Engineer: What surface of the target does this nanobody cover?

Analyst: The target is a virulence factor domain-containing protein from the FCB group of bacteria. The binder's CDR3 lies against its strands, while CDR2 meets its helices and a connecting loop. All structures and binding effects here are computational estimates that only experiments could confirm.

Engineer: Both chains are numbered sequentially, without an antibody scheme.

The target is: MIGMAEQTTYQVLYWREIPAQIRVYANSRPKSYQLPERFQLKIDRIAMEEGLANTDAYLEQWRWTDKATREGEPEKVAQQLIEELSSD

The starting binder is: DVQLVESGGGLVQPGGSLRLSCAASESTVGSYVMAWYRQGPGEQRELVAVILLLGGIIYADSVKGRFTISRDNAKNMVYLLMSNLRPEDTAVYYCNRQFWDPWGQGTQVTVSS

Computed backbone of the complex, before any changes:
Amino acid sequence: MIGMAEQTTYQVLYWREIPAQIRVYANSRPKSYQLPERFQLKIDRIAMEEGLANTDAYLEQWRWTDKATREGEPEKVAQQLIEELSSD
Amino acid sequence: DVQLVESGGGLVQPGGSLRLSCAASESTVGSYVMAWYRQGPGEQRELVAVILLLGGIIYADSVKGRFTISRDNAKNMVYLLMSNLRPEDTAVYYCNRQFWDPWGQGTQVTVSS
């Protein structure tokens, strides 16, 4: 490297406070990564228990974080983020 | 990774029915929230139906009562049964994991007399 480290742009997809996916930007295209299945199962359970299925209320609570950057190659940044979000 | 191939589109008269199929390359349709989307001429892609991991289903208001999403995990398939079709349902229909990139080729549905 000519004195510069690679920077990766990323976003995290949340439903309420629960993370579900990570998007990293590689080769001008986003690449998606799923968090461990337990996160989506938790989202689904809440949606069913609160009667949100078949309603706009479920869909309206998805949000992407603002784009951020982190040093590292896209795949490694995605792995780091998954580990960090999963350790909570 | 999982490849998803849509099929079952075609030309149909108003009031007709079609069943779309989505075949996954791996046994993973039960591990993701799966969805059907559509994109009409000159329109943005829109969500049509979603099936959750635990089986909850969400439809767009425009298709409620006419379309049915289902999943067969053993066959690794997702389906969209479309009934009482209208000209406004003319679009390319796509199957995907919710919020996932990239997209497949889709299957064309044309509703015309």
């Amino acid at each position: 490297m000519i004195g510069m480290a690679e920077q990766t742009t990323y976003q995290v997809l949340y439903w309420r406070e629960i993370p579900a996916q990570i998007r990293v930007y590689a080769n001008s295209r986003p690449k998606s990564y799923q968090l461990p299945e337990r996160f989506q199962l938790k989202i689904d359970r809440i949606a069913m228990e609160e009667g949100l299925a078949n309603t706009d209320a479920y869909l309206e609570q998805w949000r992407w974080t603002d784009k951020a950057t982190r040093e590292g190659e896209p795949e490694k940044v995605a792995q780091q983020l998954i580990e960090e979000l999963s350790s909570d | 990774d999982v490849q998803l191939v849509e099929s079952g589109g075609g030309l149909v008269q108003p009031g007709g029915s079609l069943r779309l199929s989505c075949a996954a390359s791996e046994s993973t349709v039960g591990s993701y929230v799966m969805a059907w989307y559509r994109q009409g001429p000159g329109e943005q892609r829109e969500l049509v139906a979603v099936i959750l991991l635990l089986g909850g289903i969400i439809y767009a208001d425009s298709v409620k009562g006419r379309f049915t999403i289902s999943r067969d995990n053993a066959k690794n398939m997702v389906y969209l049964l479309m009934s009482n079709l209208r000209p406004e349902d003319t679009a390319v229909y796509y199957c995907n994991r919710q919020f996932w990139d990239p997209w497949g080729q889709g299957t064309q549905v044309t509703v015309s007399s």

The first candidate is W100->F/D101->E, in CDR3. W100 rests against target Q21, S32, Y33 and Q34, while D101 touches target P30 and forms a salt bridge with R23. How does it fare?

Analyst: It is predicted to be beneficial and becomes the incumbent. F100 reaches the same residues with a smaller ring. E101 gives up the salt bridge, keeps P30 and hydrogen-bonds to target S32, including backbone to backbone. The loop may sit more snugly against the strand, but neither substitution can take the credit alone.

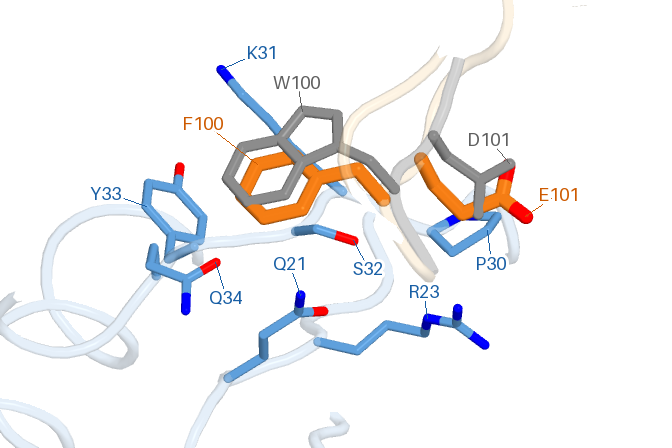
W100->F/D101->E near target Q21, R23, P30 and S32 to Q34, with old side chains gray, new ones orange and target residues blue. These views use one predicted model apiece and draw its polar contacts as dashes; the discussion ignores those that don't recur across predictions.

Engineer: What about V33->Q in CDR1, where the valine leans on target Q40?

Analyst: That is expected to hurt. Q33 keeps Q40 and hydrogen-bonds to target D44 and Y58, and binder E101 gains a salt bridge with R23. Those bonds may not repay the cost of stripping water from a polar amide.

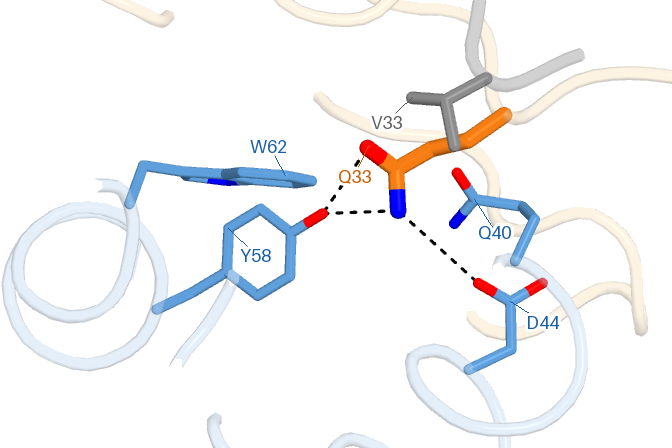
V33->Q beside target Q40, D44 and Y58.

Engineer: F100->Y adds a hydroxyl to the ring lying against target Q21, S32, Y33 and Q34. What happens?

Analyst: It comes out far behind in the prediction. The tyrosine hydrogen-bonds to the Q34 backbone but stays packed only against S32, and binder Q98 loses its bond to target Q21. Accommodating the hydroxyl probably pulls the ring out of its seat.

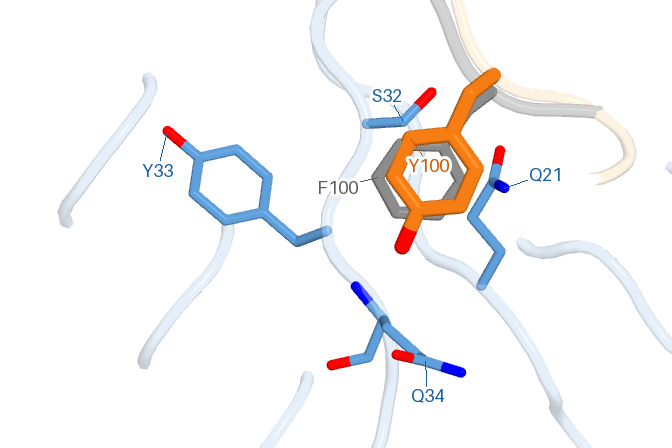
F100->Y with target Q21, S32, Y33 and Q34.

Engineer: Take I57->S/Q98->K. In CDR2, I57 grazes target A53 and N54, and in CDR3, Q98 has a backbone hydrogen bond with target Q21.

Analyst: The pair is predicted to be deleterious. S57 makes no lasting contact, and K98 lies against target Y58 without the Q21 bond. Binder F100 also loses Y33 and Q34, and E101 loses P30. That suggests a loosened CDR3, though either substitution could be responsible.

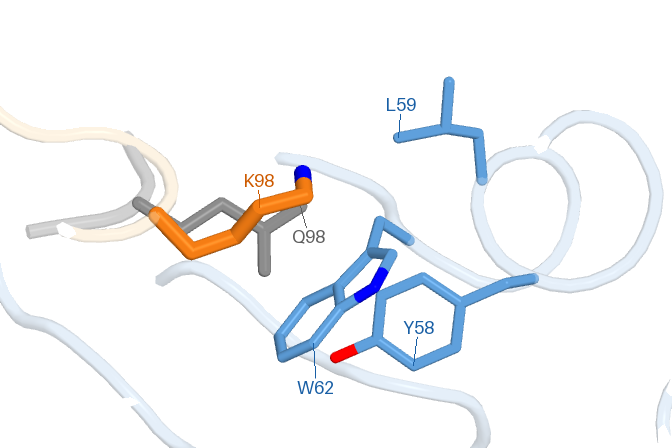
Q98->K near target Y58, L59 and W62.

Engineer: And S31->K/G56->I? S31 in CDR1 only brushes target E37, as G56 in CDR2 does target A53.

Analyst: This candidate comes out behind in the prediction. K31 finds no stable partner, even with acidic E37 nearby, while I56 reaches target M48. Losing glycine may strain the CDR2 turn, but the two effects cannot be separated.

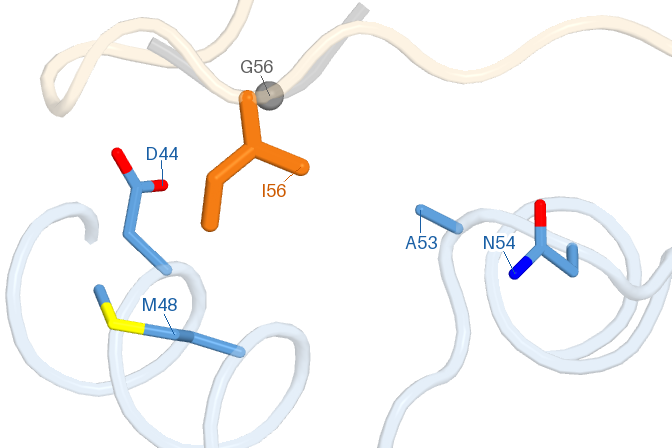
G56->I near target D44, M48, A53 and N54.

Engineer: Consider Y32->I/L54->M. Binder Y32 touches target Q34. L54, in CDR2, nestles against target L41, D44, R45 and M48, with a backbone hydrogen bond to D44.

Analyst: It is expected to hurt badly. I32 has no persistent contact, and M54 keeps the D44 bond and most of its neighbours but loses L41. Both positions give up packing, which plausibly explains the drop without showing which matters more.

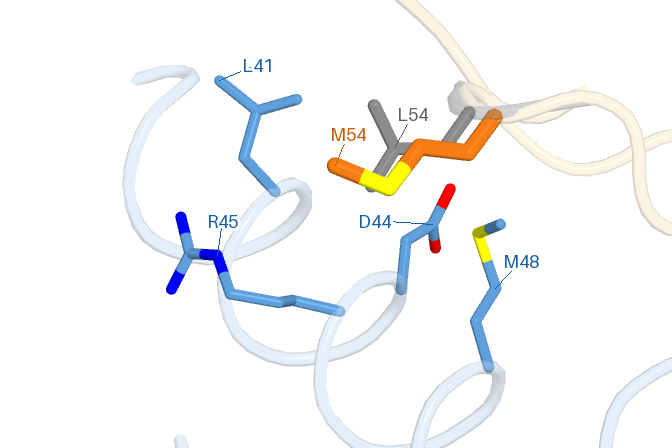
L54->M against target L41, D44, R45 and M48.

Engineer: How about L52->I/E101->D? Binder L52, in CDR2, touches target D44 and Y58, and E101 holds target P30 and S32.

Analyst: It is predicted to be neutral, so the incumbent stays. I52 adds target A53, while D101 regains the R23 salt bridge and keeps P30 and the S32 bonds. Those bonds therefore do not require glutamate. Either acid may serve, unless the two substitutions offset each other.

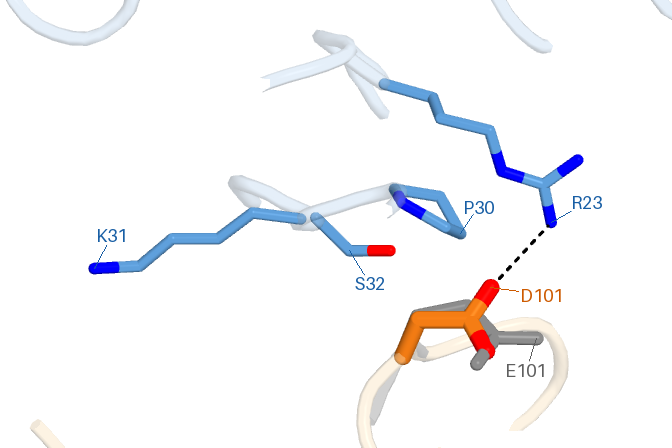
E101->D beside target R23, P30, K31 and S32.

Engineer: L54->D puts an acid where leucine meets target L41, D44, R45 and M48. What is the result?

Analyst: It is predicted to be strongly deleterious. The binder can no longer be placed reliably, so new contacts cannot be described. Aspartate would probably leave the hydrophobic surface of L41 and M48 unmatched and repel D44, despite the neighbouring R45.

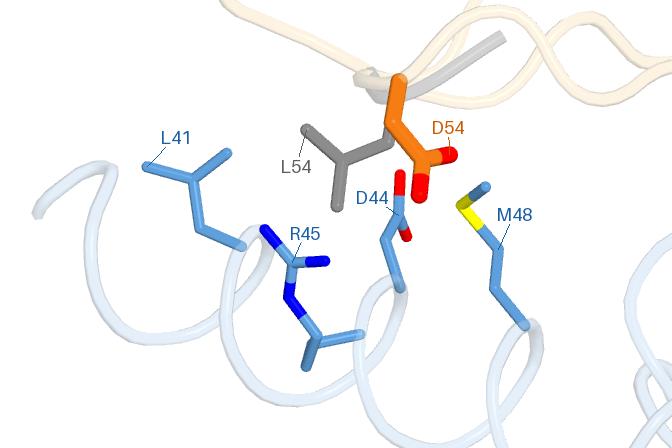
L54->D, with the variant laid onto the earlier design's pose beside target L41, D44, R45 and M48.

Engineer: What does S31->A do, given the serine's fleeting contact with target E37?

Analyst: It is expected to hurt. A31 has no stable target contact, and binder Q98 picks up W62. The hydroxyl may support CDR1 or suit this polar edge, but the contacts do not really explain the result.

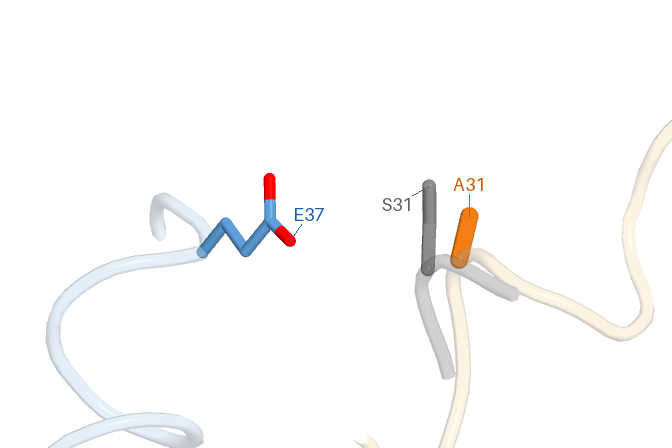
S31->A near target E37.

Engineer: And G56->E, at the glycine that skims target A53?

Analyst: It comes out behind in the prediction. E56 lies against target M48 and A53, while binder Y32 loses Q34. Both candidates that put a side chain here fall back despite added contact, so the turn may favor glycine's flexibility.

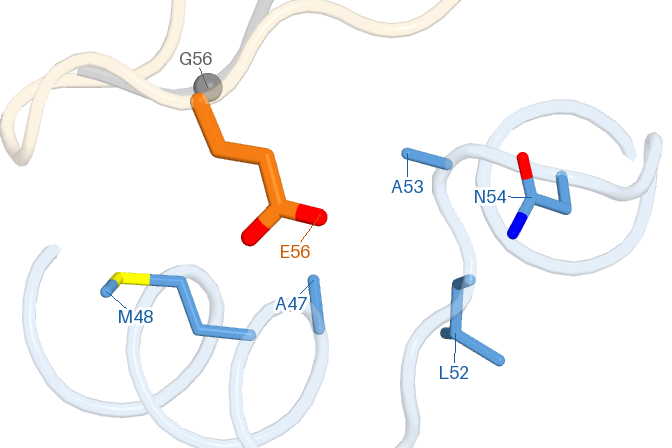
G56->E near target A47, M48, L52, A53 and N54.

Engineer: E101->L replaces the acid that touches target P30 and hydrogen-bonds to S32. How does that go?

Analyst: It is expected to hurt a great deal. The binder shifts on the target, L101 has no lasting contact, and F100 loses target Y33. An acid probably suits the polar surroundings near R23 and helps hold the backbone against the strand.

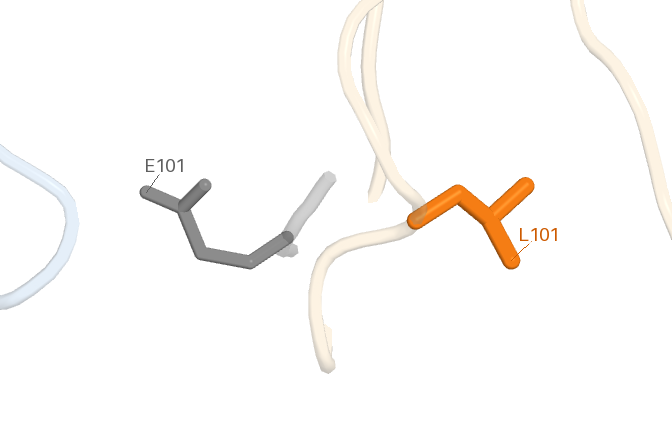
E101->L, with the old binder laid onto the new pose and no target residue close enough to be drawn.

Engineer: Take F99->R/F100->Y in CDR3. F99 sits against target L13 and W62, with a backbone hydrogen bond to R23, and F100 covers target Q21 and S32 to Q34.

Analyst: The prediction puts this far behind. R99 still touches L13 and W62 but loses the R23 bond, and Y100 keeps only Q34, to which it hydrogen-bonds. Binder Q98 also loses Q21. Tyrosine alone is already very costly, so arginine's share is unclear.

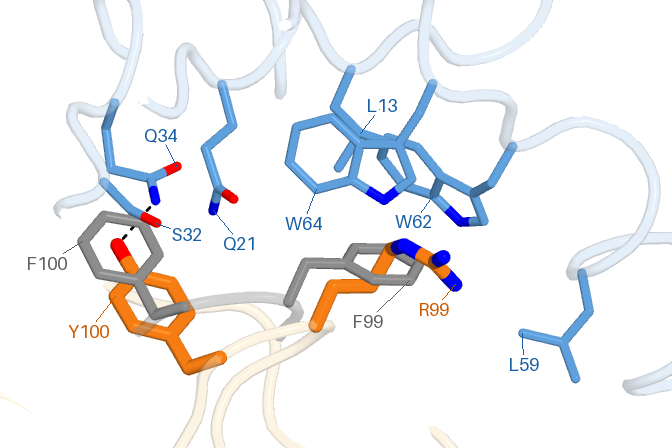
F99->R/F100->Y among target L13, Q21, S32, Q34 and W62.

Engineer: What about V50->Y? This CDR2 valine has no regular contact with the target.

Analyst: It is predicted to be deleterious, although Y50 reaches target Y58 and L59. The bulky ring may crowd a region already served by binder L47 and I58, but the contacts alone do not show why.

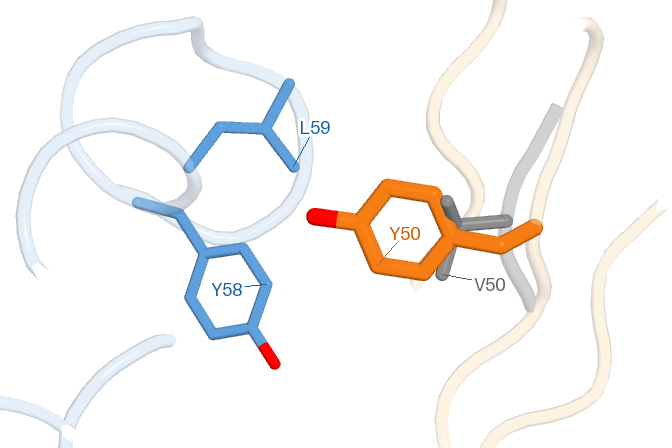
V50->Y beside target Y58 and L59.

Engineer: F99->G removes the ring that meets target L13 and W62, at the position whose backbone bonds to R23. What follows?

Analyst: It is predicted to be severely deleterious. G99 keeps the R23 bond but loses both hydrophobic contacts, and binder L54 loses target R45. The ring likely anchors CDR3 on that nonpolar patch, and glycine may also make the loop too mobile.

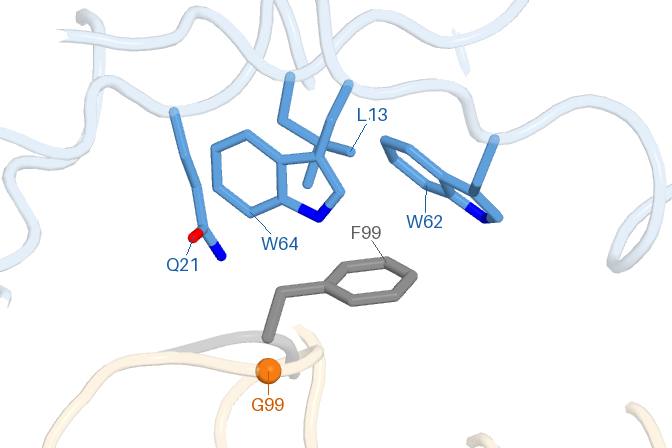
F99->G near target L13, Q21, W62 and W64.

Engineer: And L52->A, where the binder's leucine presses against target D44 and Y58?

Analyst: That is expected to help, and it becomes the incumbent, carrying F100 and E101 along. A52 only grazes those residues. A smaller side chain may relieve crowding, or avoid shielding charged D44 from water with a bulky hydrocarbon.

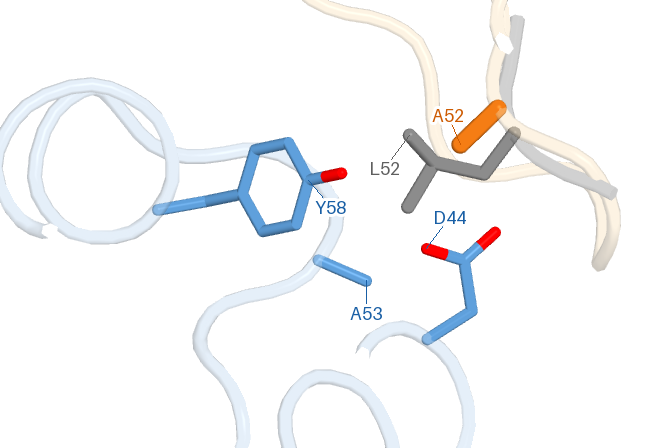
L52->A near target D44, A53 and Y58.

Engineer: How does Q98->L fare, given the glutamine's backbone hydrogen bond with target Q21?

Analyst: It comes out ahead in the prediction and is kept. L98 retains the bond and adds no steady contact, so the contacts leave the gain unexplained. Leucine may simply suit the hydrophobic neighbourhood of target L59 and W62.

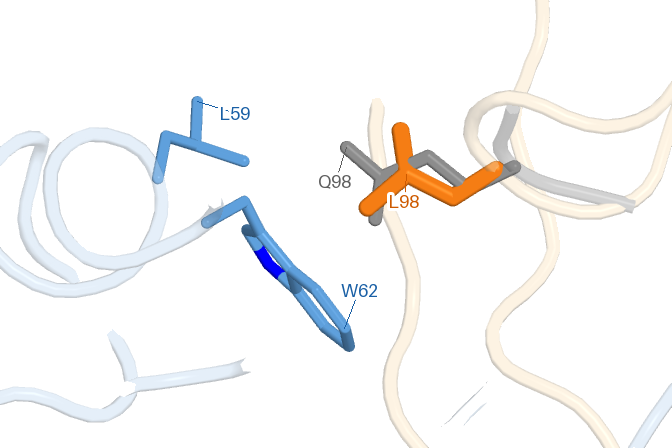
Q98->L near target L59 and W62.

Engineer: Which design is best overall?

Analyst: The one carrying L52->A/Q98->L/W100->F/D101->E. It comes out far ahead of the start in the prediction, with a confidently modelled interface.

Its sequence is: DVQLVESGGGLVQPGGSLRLSCAASESTVGSYVMAWYRQGPGEQRELVAVIALLGGIIYADSVKGRFTISRDNAKNMVYLLMSNLRPEDTAVYYCNRLFFEPWGQGTQVTVSS

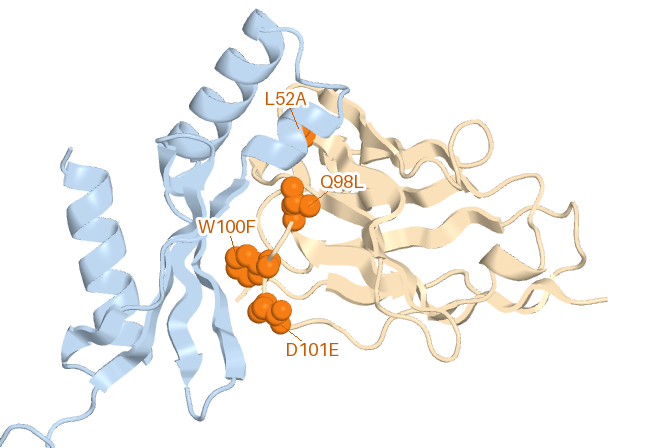
The whole final complex, with the target pale blue, the binder pale orange and side chains that differ from the start as orange spheres.

Engineer: So what does this target want from a binder?

Analyst: Along the strands, the predictions favor phenylalanine at binder position 99, against target L13 and W62, and again at 100, against Q21 and S32 to Q34. They favor leucine at 98 and an acid at 101, with the CDR3 backbone bonding to target Q21, R23 and S32.

On the helical side, they favor leucine at binder 54, against target D44, R45 and M48, a small alanine at 52, and keeping S31, V33, V50 and G56. Binder Y32, L47, L53, I57 and I58 complete the modelled interface, though none is varied alone.

The predictions most strongly disfavor aspartate at binder 54, glycine at 99, tyrosine at 100 and leucine at 101. Extra hydrogen bonds or bulk often fail to improve predicted binding here, and a good fit appears to matter more.